# Shaping a minibinder against a DUF4258 protein

Our target is a DUF4258 domain-containing protein from Gammaproteobacteria, and the sequence may cover just one domain of it.

Target sequence: MHISKHAQVRMQQRAISTRTLNILNQYGRKVHDGHKGIIVFLDKKAKDRIRMDLPKQEYLKIERKLDVYCVESDGQIITVGHRYKPVHH

We begin with a helical minibinder of 90 residues.

Starting design: MSKRESREEIERRILSEVIRLAILQFDNQPIPDAEIFEQLKDDIDDALDHFMEKYGVPEEKRSEFKRKHAPIFKELIEALEREYRERRRR

Co-folded model of the target and the binder:
């Protein structure tokens, strides 16, 4: 996982950990821009899968940190951020 | 031109990459409010810095590049704000 200098700054500013990015990489839904750009985020199905896959103690550590996204280009994370208001389905 | 791209070709490539990412991000955020557009402006700035570094724009010229193309990104943000209002149905 390659994280740009700008993404590292945003991780500190926005309190997004490397652990959270690893979860995003493993469980995240990827949407492509038709070129090399990708946004990655955790939808409801991903969050449900994480809850089922992790030991309870590990899940409790991260459950409030799952409303995040990252933006990738050419396999490098170039920025990260929060998804502030969940969409009701 | 063999392997050396013109400055204009490099600028177009940077702008295209950033614009594509901005639209992708807008389309995949939850129901937005004013905070989404401030975050989008920050993300555009991050993408600009990333692609300027990737395509070899000298560090001392990057502020000039951003200033030169700020109107394009202002217009993009305004267009996305209009699209957002259309999606909310008043």
């Amino acid at each position: 996982m390659h994280i740009s200098k700008h993404a590292q700054v945003r991780m500190q500013q926005r309190a997004i950990s490397t652990r959270t990015l690893n979860i995003l990489n493993q469980y995240g839904r990827k949407v492509h821009d038709g070129h090399k750009g990708i946004i990655v985020f955790l939808d409801k199905k991903a969050k449900d899968r994480i809850r089922m896959d992790l030991p309870k103690q590990e899940y409790l550590k991260i459950e409030r940190k799952l409303d995040v996204y990252c933006v990738e280009s050419d396999g490098q994370i170039i920025t990260v951020g929060h998804r502030y208001k969940p969409v009701h389905h | 031109m063999s392997k050396r791209e013109s400055r204009e070709e490099i600028e177009r490539r940077i702008l295209s990459e950033v614009i594509r990412l901005a639209i992708l991000q807008f389309d995949n955020q939850p129901i937005p409010d004013a905070e989404i557009f401030e975050q989008l402006k920050d993300d555009i700035d991050d993408a600009l810095d990333h692609f300027m570094e990737k395509y070899g724009v000298p560090e001392e010229k990057r502020s000039e590049f951003k200033r030169k193309h700020a109107p394009i990104f202002k217009e993009l943000i305004e267009a996305l704000e209009r699209e957002y209002r259309e999606r909310r149905r008043r």

The site centres on the target's strands, which present V31, I39, F41, Y69, V71, I78 and T79. Around them lie helical residues H6, R10 and R14, and loops carrying D33, H35, D74 and R83 through P86. The binder meets this surface with its first two helices and the loop between them.

Every structure here is computed, as is every verdict on whether binding improves, weakens or holds; nothing is measured. Each step makes substitutions in the binder and compares the result with the current lead, the best design so far.

## 1. I36F

We start in helix 2, where I36 has no steady contact with the target. With phenylalanine there, the design ranks far higher and becomes the current lead.

F36 makes no steady contact either, so the interface does not explain the gain. Perhaps the larger ring improves the binder's own packing.

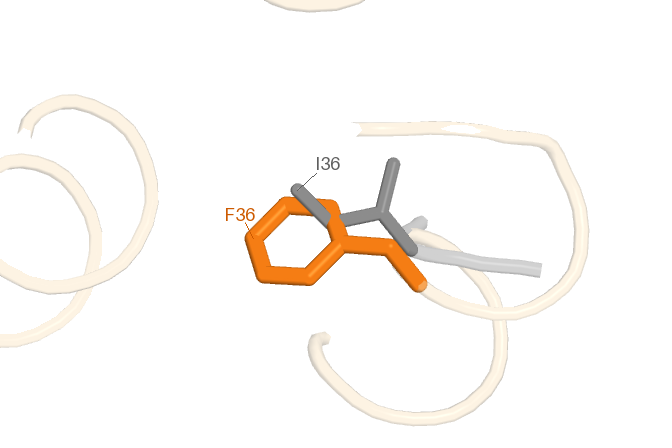
I36F has no target residue near enough to draw; close-ups show old side chains in gray, new ones in orange and any target residues in blue. These views use one predicted model apiece and draw its polar contacts as dashes; the discussion ignores those that don't recur across predictions.

## 2. L15V+Q29E+D33N

In the binder's loop, Q29 rests against the target's R83 and hydrogen-bonds to its backbone. The binder's L15 and D33 have no lasting target partners. This variant ranks lower, and we set it aside.

E29 only brushes the target's H82, R83 and Y84, N33 grazes that same tyrosine, and V15 makes no contact. Glutamate lacks glutamine's amide donor, which may matter here, though three changes share the result.

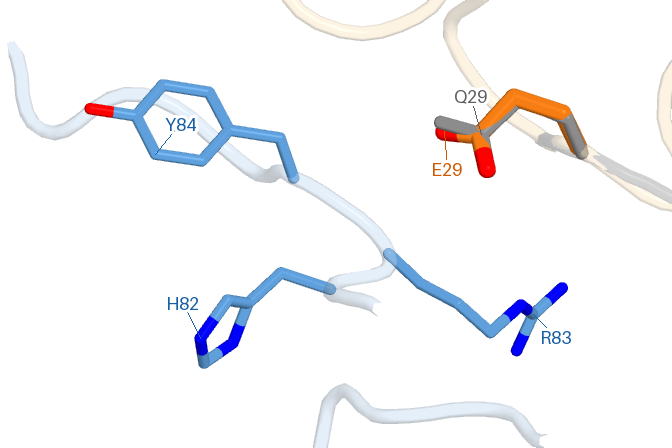
Q29E beside the target's H82, R83 and Y84.

## 3. L21I+E35D+D46R

L21, in helix 1, sits against the target's G37 and V71. In helix 2, E35 touches the target's K85, while D46 forms a salt bridge with the target's R10 and a hydrogen bond with its T79. The combination ranks far lower and is dropped.

No reliable binding arrangement emerges. One plausible cause is that R46 brings positive charge to an already positive patch.

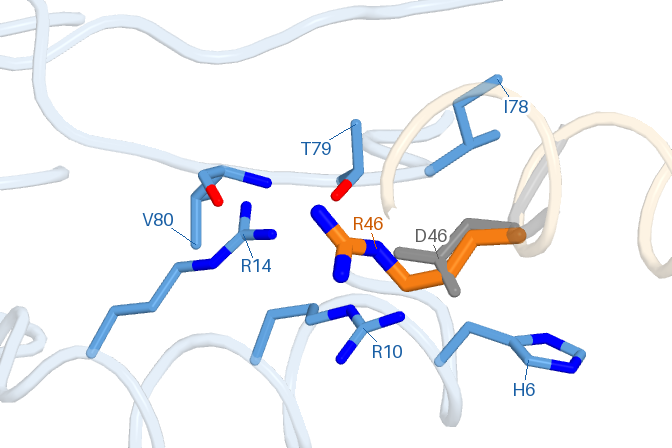
D46R, laid onto the earlier design's pose, with the target's H6, R10, R14 and T79.

## 4. L21F+Q25E+D43K

Here L21 changes along with Q25, which lies on the target's I39 and V71. D43, in helix 2, pairs with the target's R14 and hydrogen-bonds to its Y69 and T79. The result ranks far lower, leaving the current lead in place.

Again the complex cannot be modelled with confidence. Lysine could repel the target's R14, glutamate puts charge on a nonpolar surface, and phenylalanine may crowd it.

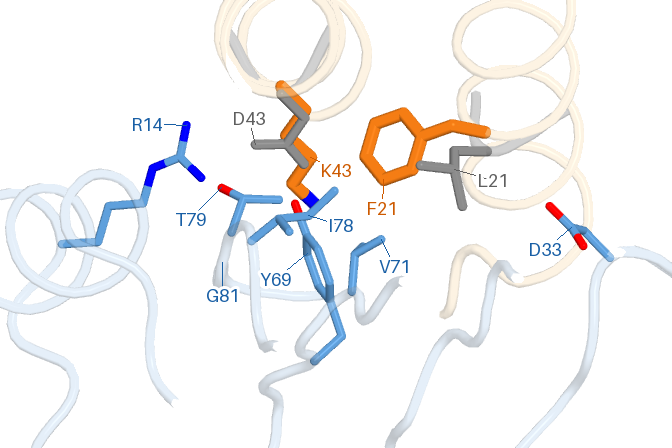
L21F and D43K, laid onto the earlier design's pose, near the target's R14, Y69, V71 and T79.

## 5. E17D+I19K+D42G

In helix 1, E17 grazes the target's H35, and I19 has no steady partner. D42, in helix 2, makes a salt bridge with the target's R14 and meets its R10 through packing and a backbone hydrogen bond. This design ranks higher, and we carry all three substitutions forward.

G42 keeps only the backbone bond, while D17 and K19 change no contacts. Elsewhere, the binder's Q39 gains a backbone hydrogen bond to the target's R14, and the binder's H50 bonds to the target's D74, though F51 eases off the target's S73. Removing a side chain may let helix 2 settle differently, enough to offset a lost salt bridge.

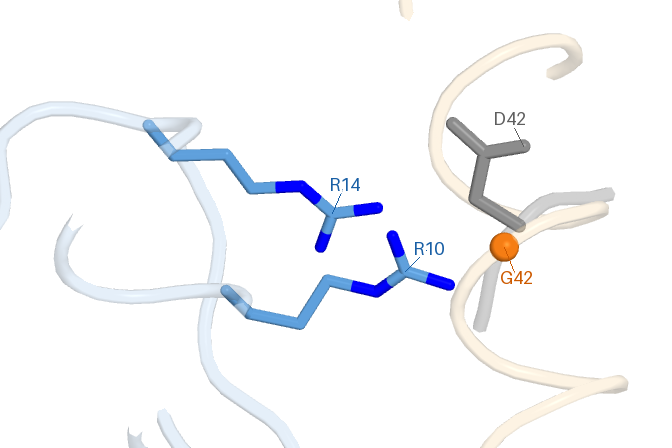
D42G next to the target's R10 and R14.

## 6. Q29E+I31A+D49N

Back in the loop, Q29 bonds to the backbone of the target's R83, and I31 leans on the target's Y84. D49, in helix 2, touches the target's H6. Together these substitutions rank far lower, so none is kept.

N49 retains its contact, and E29 bonds instead to the backbone of the target's Y84, which A31 hardly reaches. The binder's N28, P30 and E35 each lose some packing. The loop seems to loosen as a whole in this setting.

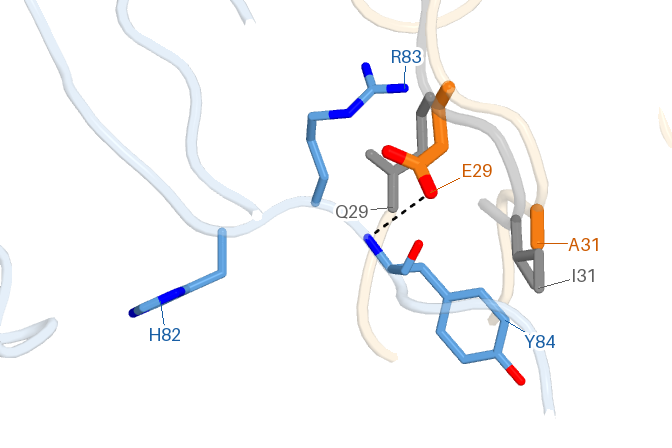
Q29E and I31A alongside the target's H82, R83 and Y84.

## 7. R20K+L24K+H50N

In helix 1, R20 lies against the target's D33 and H35, and L24 nestles among its V31, H32, D33, I38 and I39. H50, in helix 2, contacts the target's S73 and I78 and hydrogen-bonds to its D74 and Q76. The variant ranks far lower and is discarded.

There is no dependable pose to inspect. Burying lysine's charge in the leucine's largely nonpolar niche is a likely cost, and the shorter N50 may miss histidine's partners.

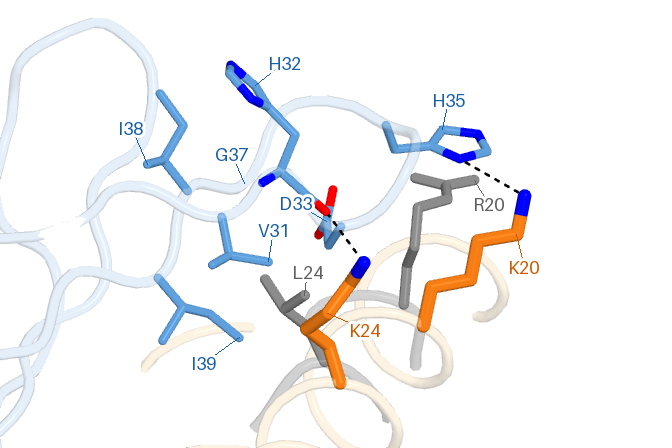
L24K and R20K with the target's V31, H32, D33, H35 and I39.

## 8. S6T+L21I+H50F+E75R

The binder's S6 and E75 have no steady target contacts. L21 covers the target's G37 and V71, and H50 bonds to its D74 and Q76. Here the design ranks far lower, and the current lead stands.

T6 and R75 stay clear of the target, and I21 reaches only its V71. F50 still lies on the target's S73, Q76 and I78, but without hydrogen bonds. Contacts shift around the loop too, where Q29 lets go of the target's R83. Leucine's shape and histidine's polar ring may both matter.

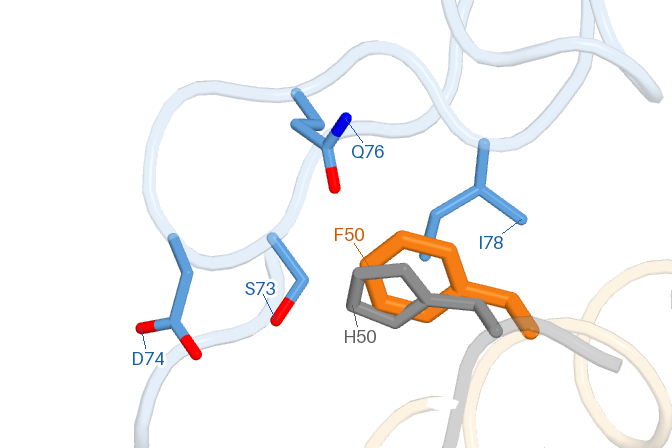
H50F among the target's S73, D74, Q76 and I78.

## 9. D17T+N28D+F51W+K54E

N28, closing helix 1, packs against the target's V31, I39 and F41 and makes a backbone hydrogen bond to its R83. K54, in helix 2, forms a salt bridge with the target's D74, close to its like-charged K36. D17 just brushes the target's H35, as F51 does its S73 and D74. The set ranks far lower and goes no further.

The prediction yields no trustworthy complex. Plausibly, D28 buries a charge against nonpolar residues while E54 repels the target's D74.

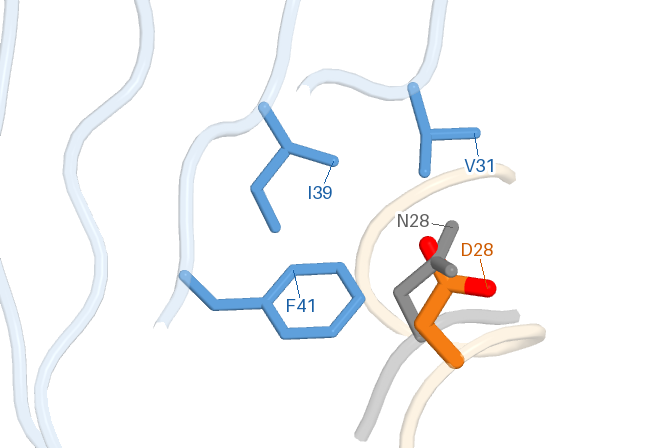
N28D, laid onto the earlier design's pose, facing the target's V31, I39 and F41.

## 10. D17E+L24F+A47I+K54R

L24 fills its niche by the target's V31 and I39, and K54 pairs with the target's D74. D17 and A47 only skim the target's H35 and I78, respectively. This combination ranks far lower, and we keep the current lead.

Some local contacts look attractive: E17 hydrogen-bonds to the target's H35, I47 packs against its I78, and R54 keeps the salt bridge. But F24 loses the target's I38, and the binder's N28 loses the target's F41 and R83. The bulky ring may displace the end of helix 1.

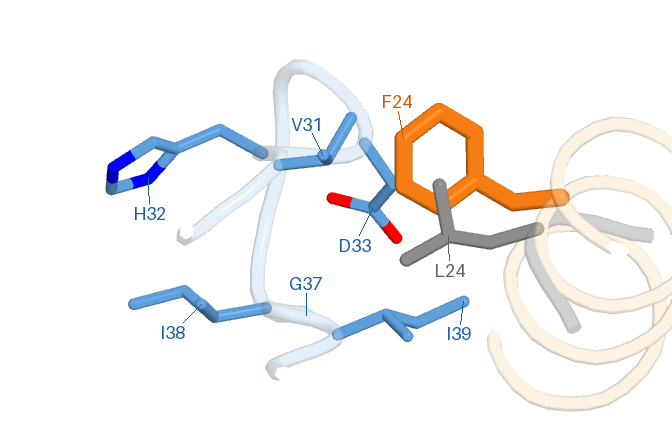
L24F with the target's V31, H32, D33, I38 and I39.

## 11. E35P

E35, early in helix 2, touches the target's K85. With proline in its place, the design ranks about level, and the current lead stays.

P35 rests on the target's Y84 instead, and the binder's Q25 picks up the target's I39. Proline often fits near the start of a helix, and the acid appears dispensable.

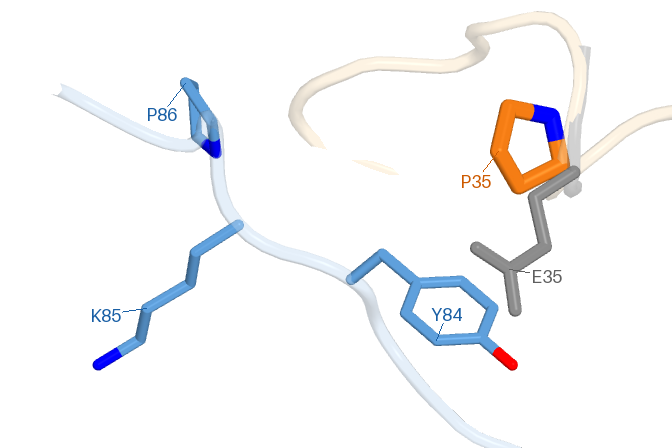
E35P near the target's Y84, K85 and P86.

## 12. R20E+L24F+Q29M

R20 lies on the target's D33 and H35, L24 occupies the adjoining niche, and Q29 bonds to the backbone of the target's R83. The variant ranks far lower and is left behind.

E20 places like charge beside the target's D33, and M29 moves to its Y69 without a hydrogen bond. Despite some new contacts elsewhere, F24 again misses the target's I38, and the binder's N28 pulls away from the target's I39, F41 and R83. That repetition strengthens the suspicion that phenylalanine is too large at position 24.

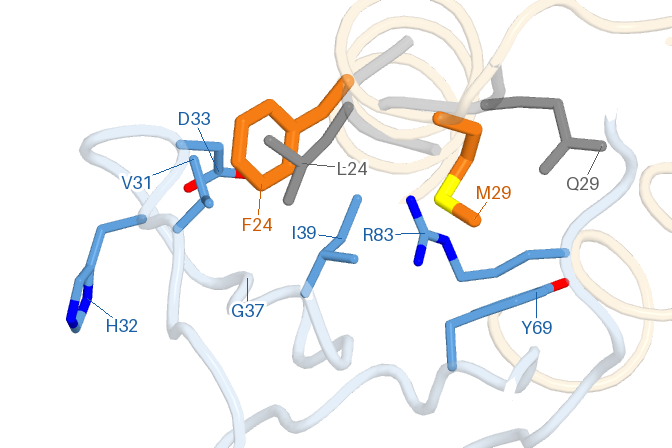
L24F and Q29M amid the target's V31, D33, I39, Y69 and R83.

## 13. V18T+Q25I+D33N+D49N

Q25 touches the target's V71, and D49 its H6. The binder's V18, in helix 1, and D33, in the loop, make no steady contact. The new design ranks higher and takes over as the current lead, with all four substitutions.

I25 spans the target's Y69 and V71, a suitable surface for a nonpolar side chain. N33 reaches the target's Y84, while T18 and N49 behave like their predecessors.

The loop also rearranges, giving up some packing at P30 and E35. Q29 trades its bond to the target's R83 for bonds to the backbone of its H82 and Y84, and I31 pairs backbone to backbone with that tyrosine. Both the new packing and the new bonds could contribute.

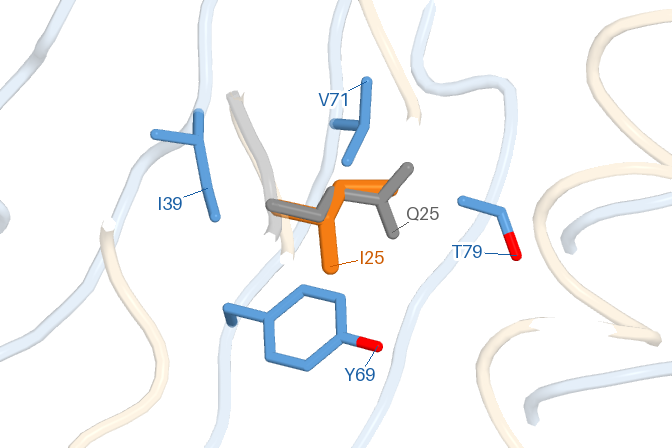
Q25I over the target's I39, Y69, V71 and T79.

## 14. P30D+F36M+D46A

P30, in the loop, touches the target's R83, and F36 now rests on its Y84. D46 holds the target's R10 by a salt bridge and its T79 by a hydrogen bond. These changes rank far lower, so we drop them.

D30 gains a salt bridge to the target's R83, but Q29 loses part of its hold. M36 has no steady contact, and A46 gives up both polar links. The new bridge apparently cannot make up for losing the acid, the aromatic ring or proline's rigidity.

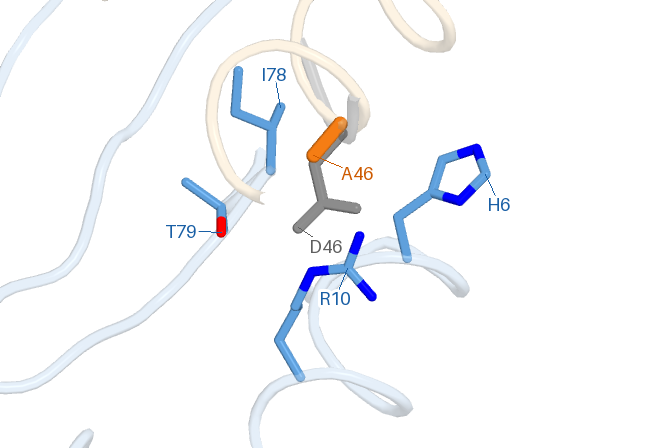
D46A opposite the target's H6, R10, I78 and T79.

## 15. I10A+Q29E+I31A

I10, in helix 1, has no steady target partner. Q29 bonds to the backbone of the target's H82 and Y84, while I31 pairs with that tyrosine's backbone and lies along the target's K85 and P86. The ranking is essentially unchanged, and the current lead remains.

A10 makes no contact, E29 keeps the bond to the target's Y84, and A31 preserves isoleucine's contacts. Both loop substitutions were in step 6, which ranked far lower. The rearranged loop may be more forgiving because it holds on through its backbone.

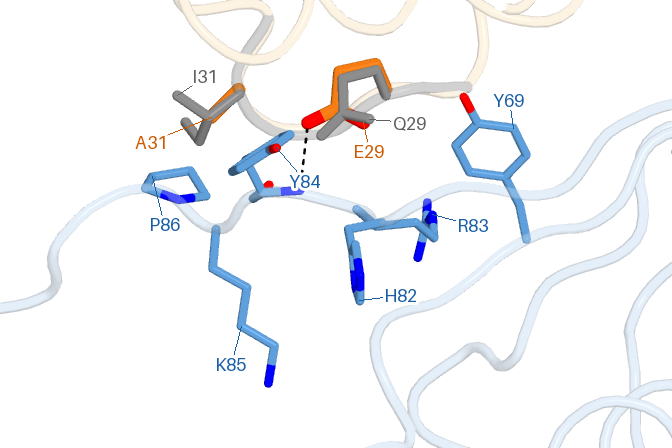
Q29E and I31A against the target's H82, R83, Y84, K85 and P86.

## 16. I31A

Now we change only I31, which runs along the target's Y84, K85 and P86. Alanine ranks about the same and is not adopted.

The packing and the backbone hydrogen bond both survive, suggesting that the main chain does most of the work here.

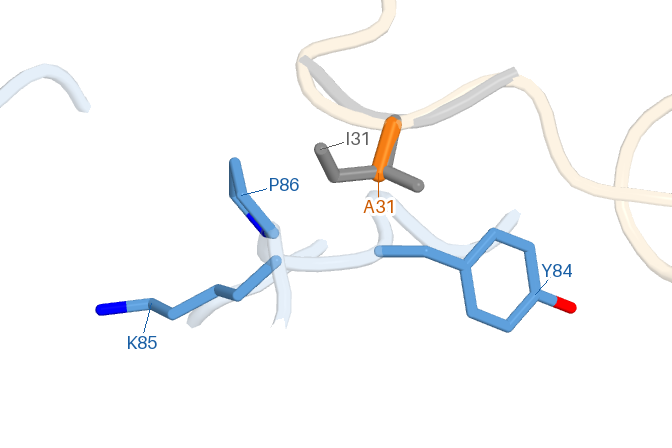
I31A beside the target's Y84, K85 and P86.

## 17. Q29E+I31E+E35P+Y84E

Q29 and I31 bond to the backbone around the target's Y84, and E35 touches that residue. The binder's own Y84, in helix 3, has no steady target contact. This variant ranks on a par with the current lead, which we retain.

E29, E31 and P35 all still meet the target's Y84, and the binder's E84 stays uninvolved. Extra negative charge seems tolerable here, but brings no evident benefit.

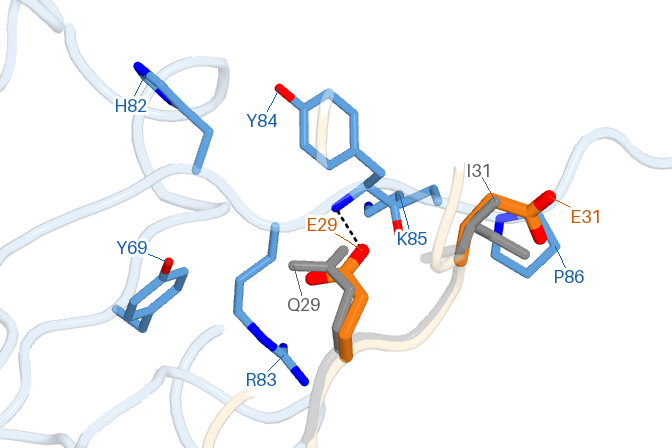
I31E and Q29E along the target's H82, R83, Y84, K85 and P86.

## What the target wants

The best design comes from step 13 and carries E17D+V18T+I19K+Q25I+D33N+I36F+D42G+D49N. It ranks far higher than the start, with a confidently predicted interface.

Final design: MSKRESREEIERRILSDTKRLAILIFDNQPIPNAEFFEQLKGDIDDALNHFMEKYGVPEEKRSEFKRKHAPIFKELIEALEREYRERRRR

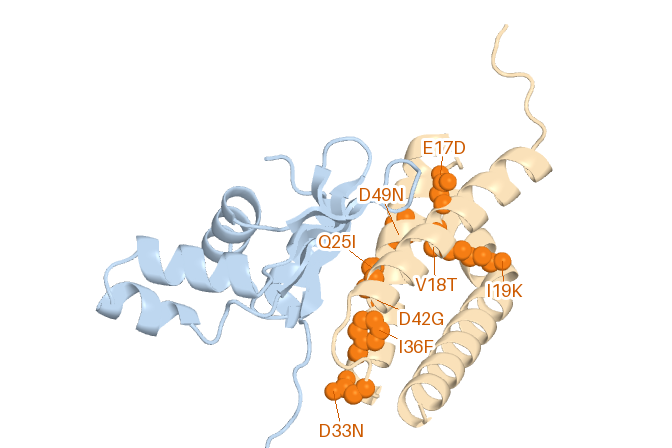
The whole final complex, with the target pale blue, the binder pale orange and side chains that differ from the start as orange spheres.

On helix 1, the predictions favor medium-sized nonpolar side chains over the target's strands: L21, L24 and I25, flanked by R20 and a neutral N28. In the loop, they favor backbone pairing with the target's Y84, after which positions 29 and 31 accept other side chains.

On helix 2, they favor phenylalanine at 36, the only gain traceable to a single substitution. The binder's Q39, D43 and D46 supply hydrogen bonds and acidic partners for the target's R10, R14, Y69 and T79, while position 42 can do without an acid. The binder's H50 and K54 offer a polar ring and a positive charge to the target's D74.

The predictions argue against positive charge at 43 or 46, negative charge at 20, 28 or 54, lysine or phenylalanine at 24, and replacing L21 or H50. Those warnings come from combined substitutions, so each remains an inference about what this surface prefers.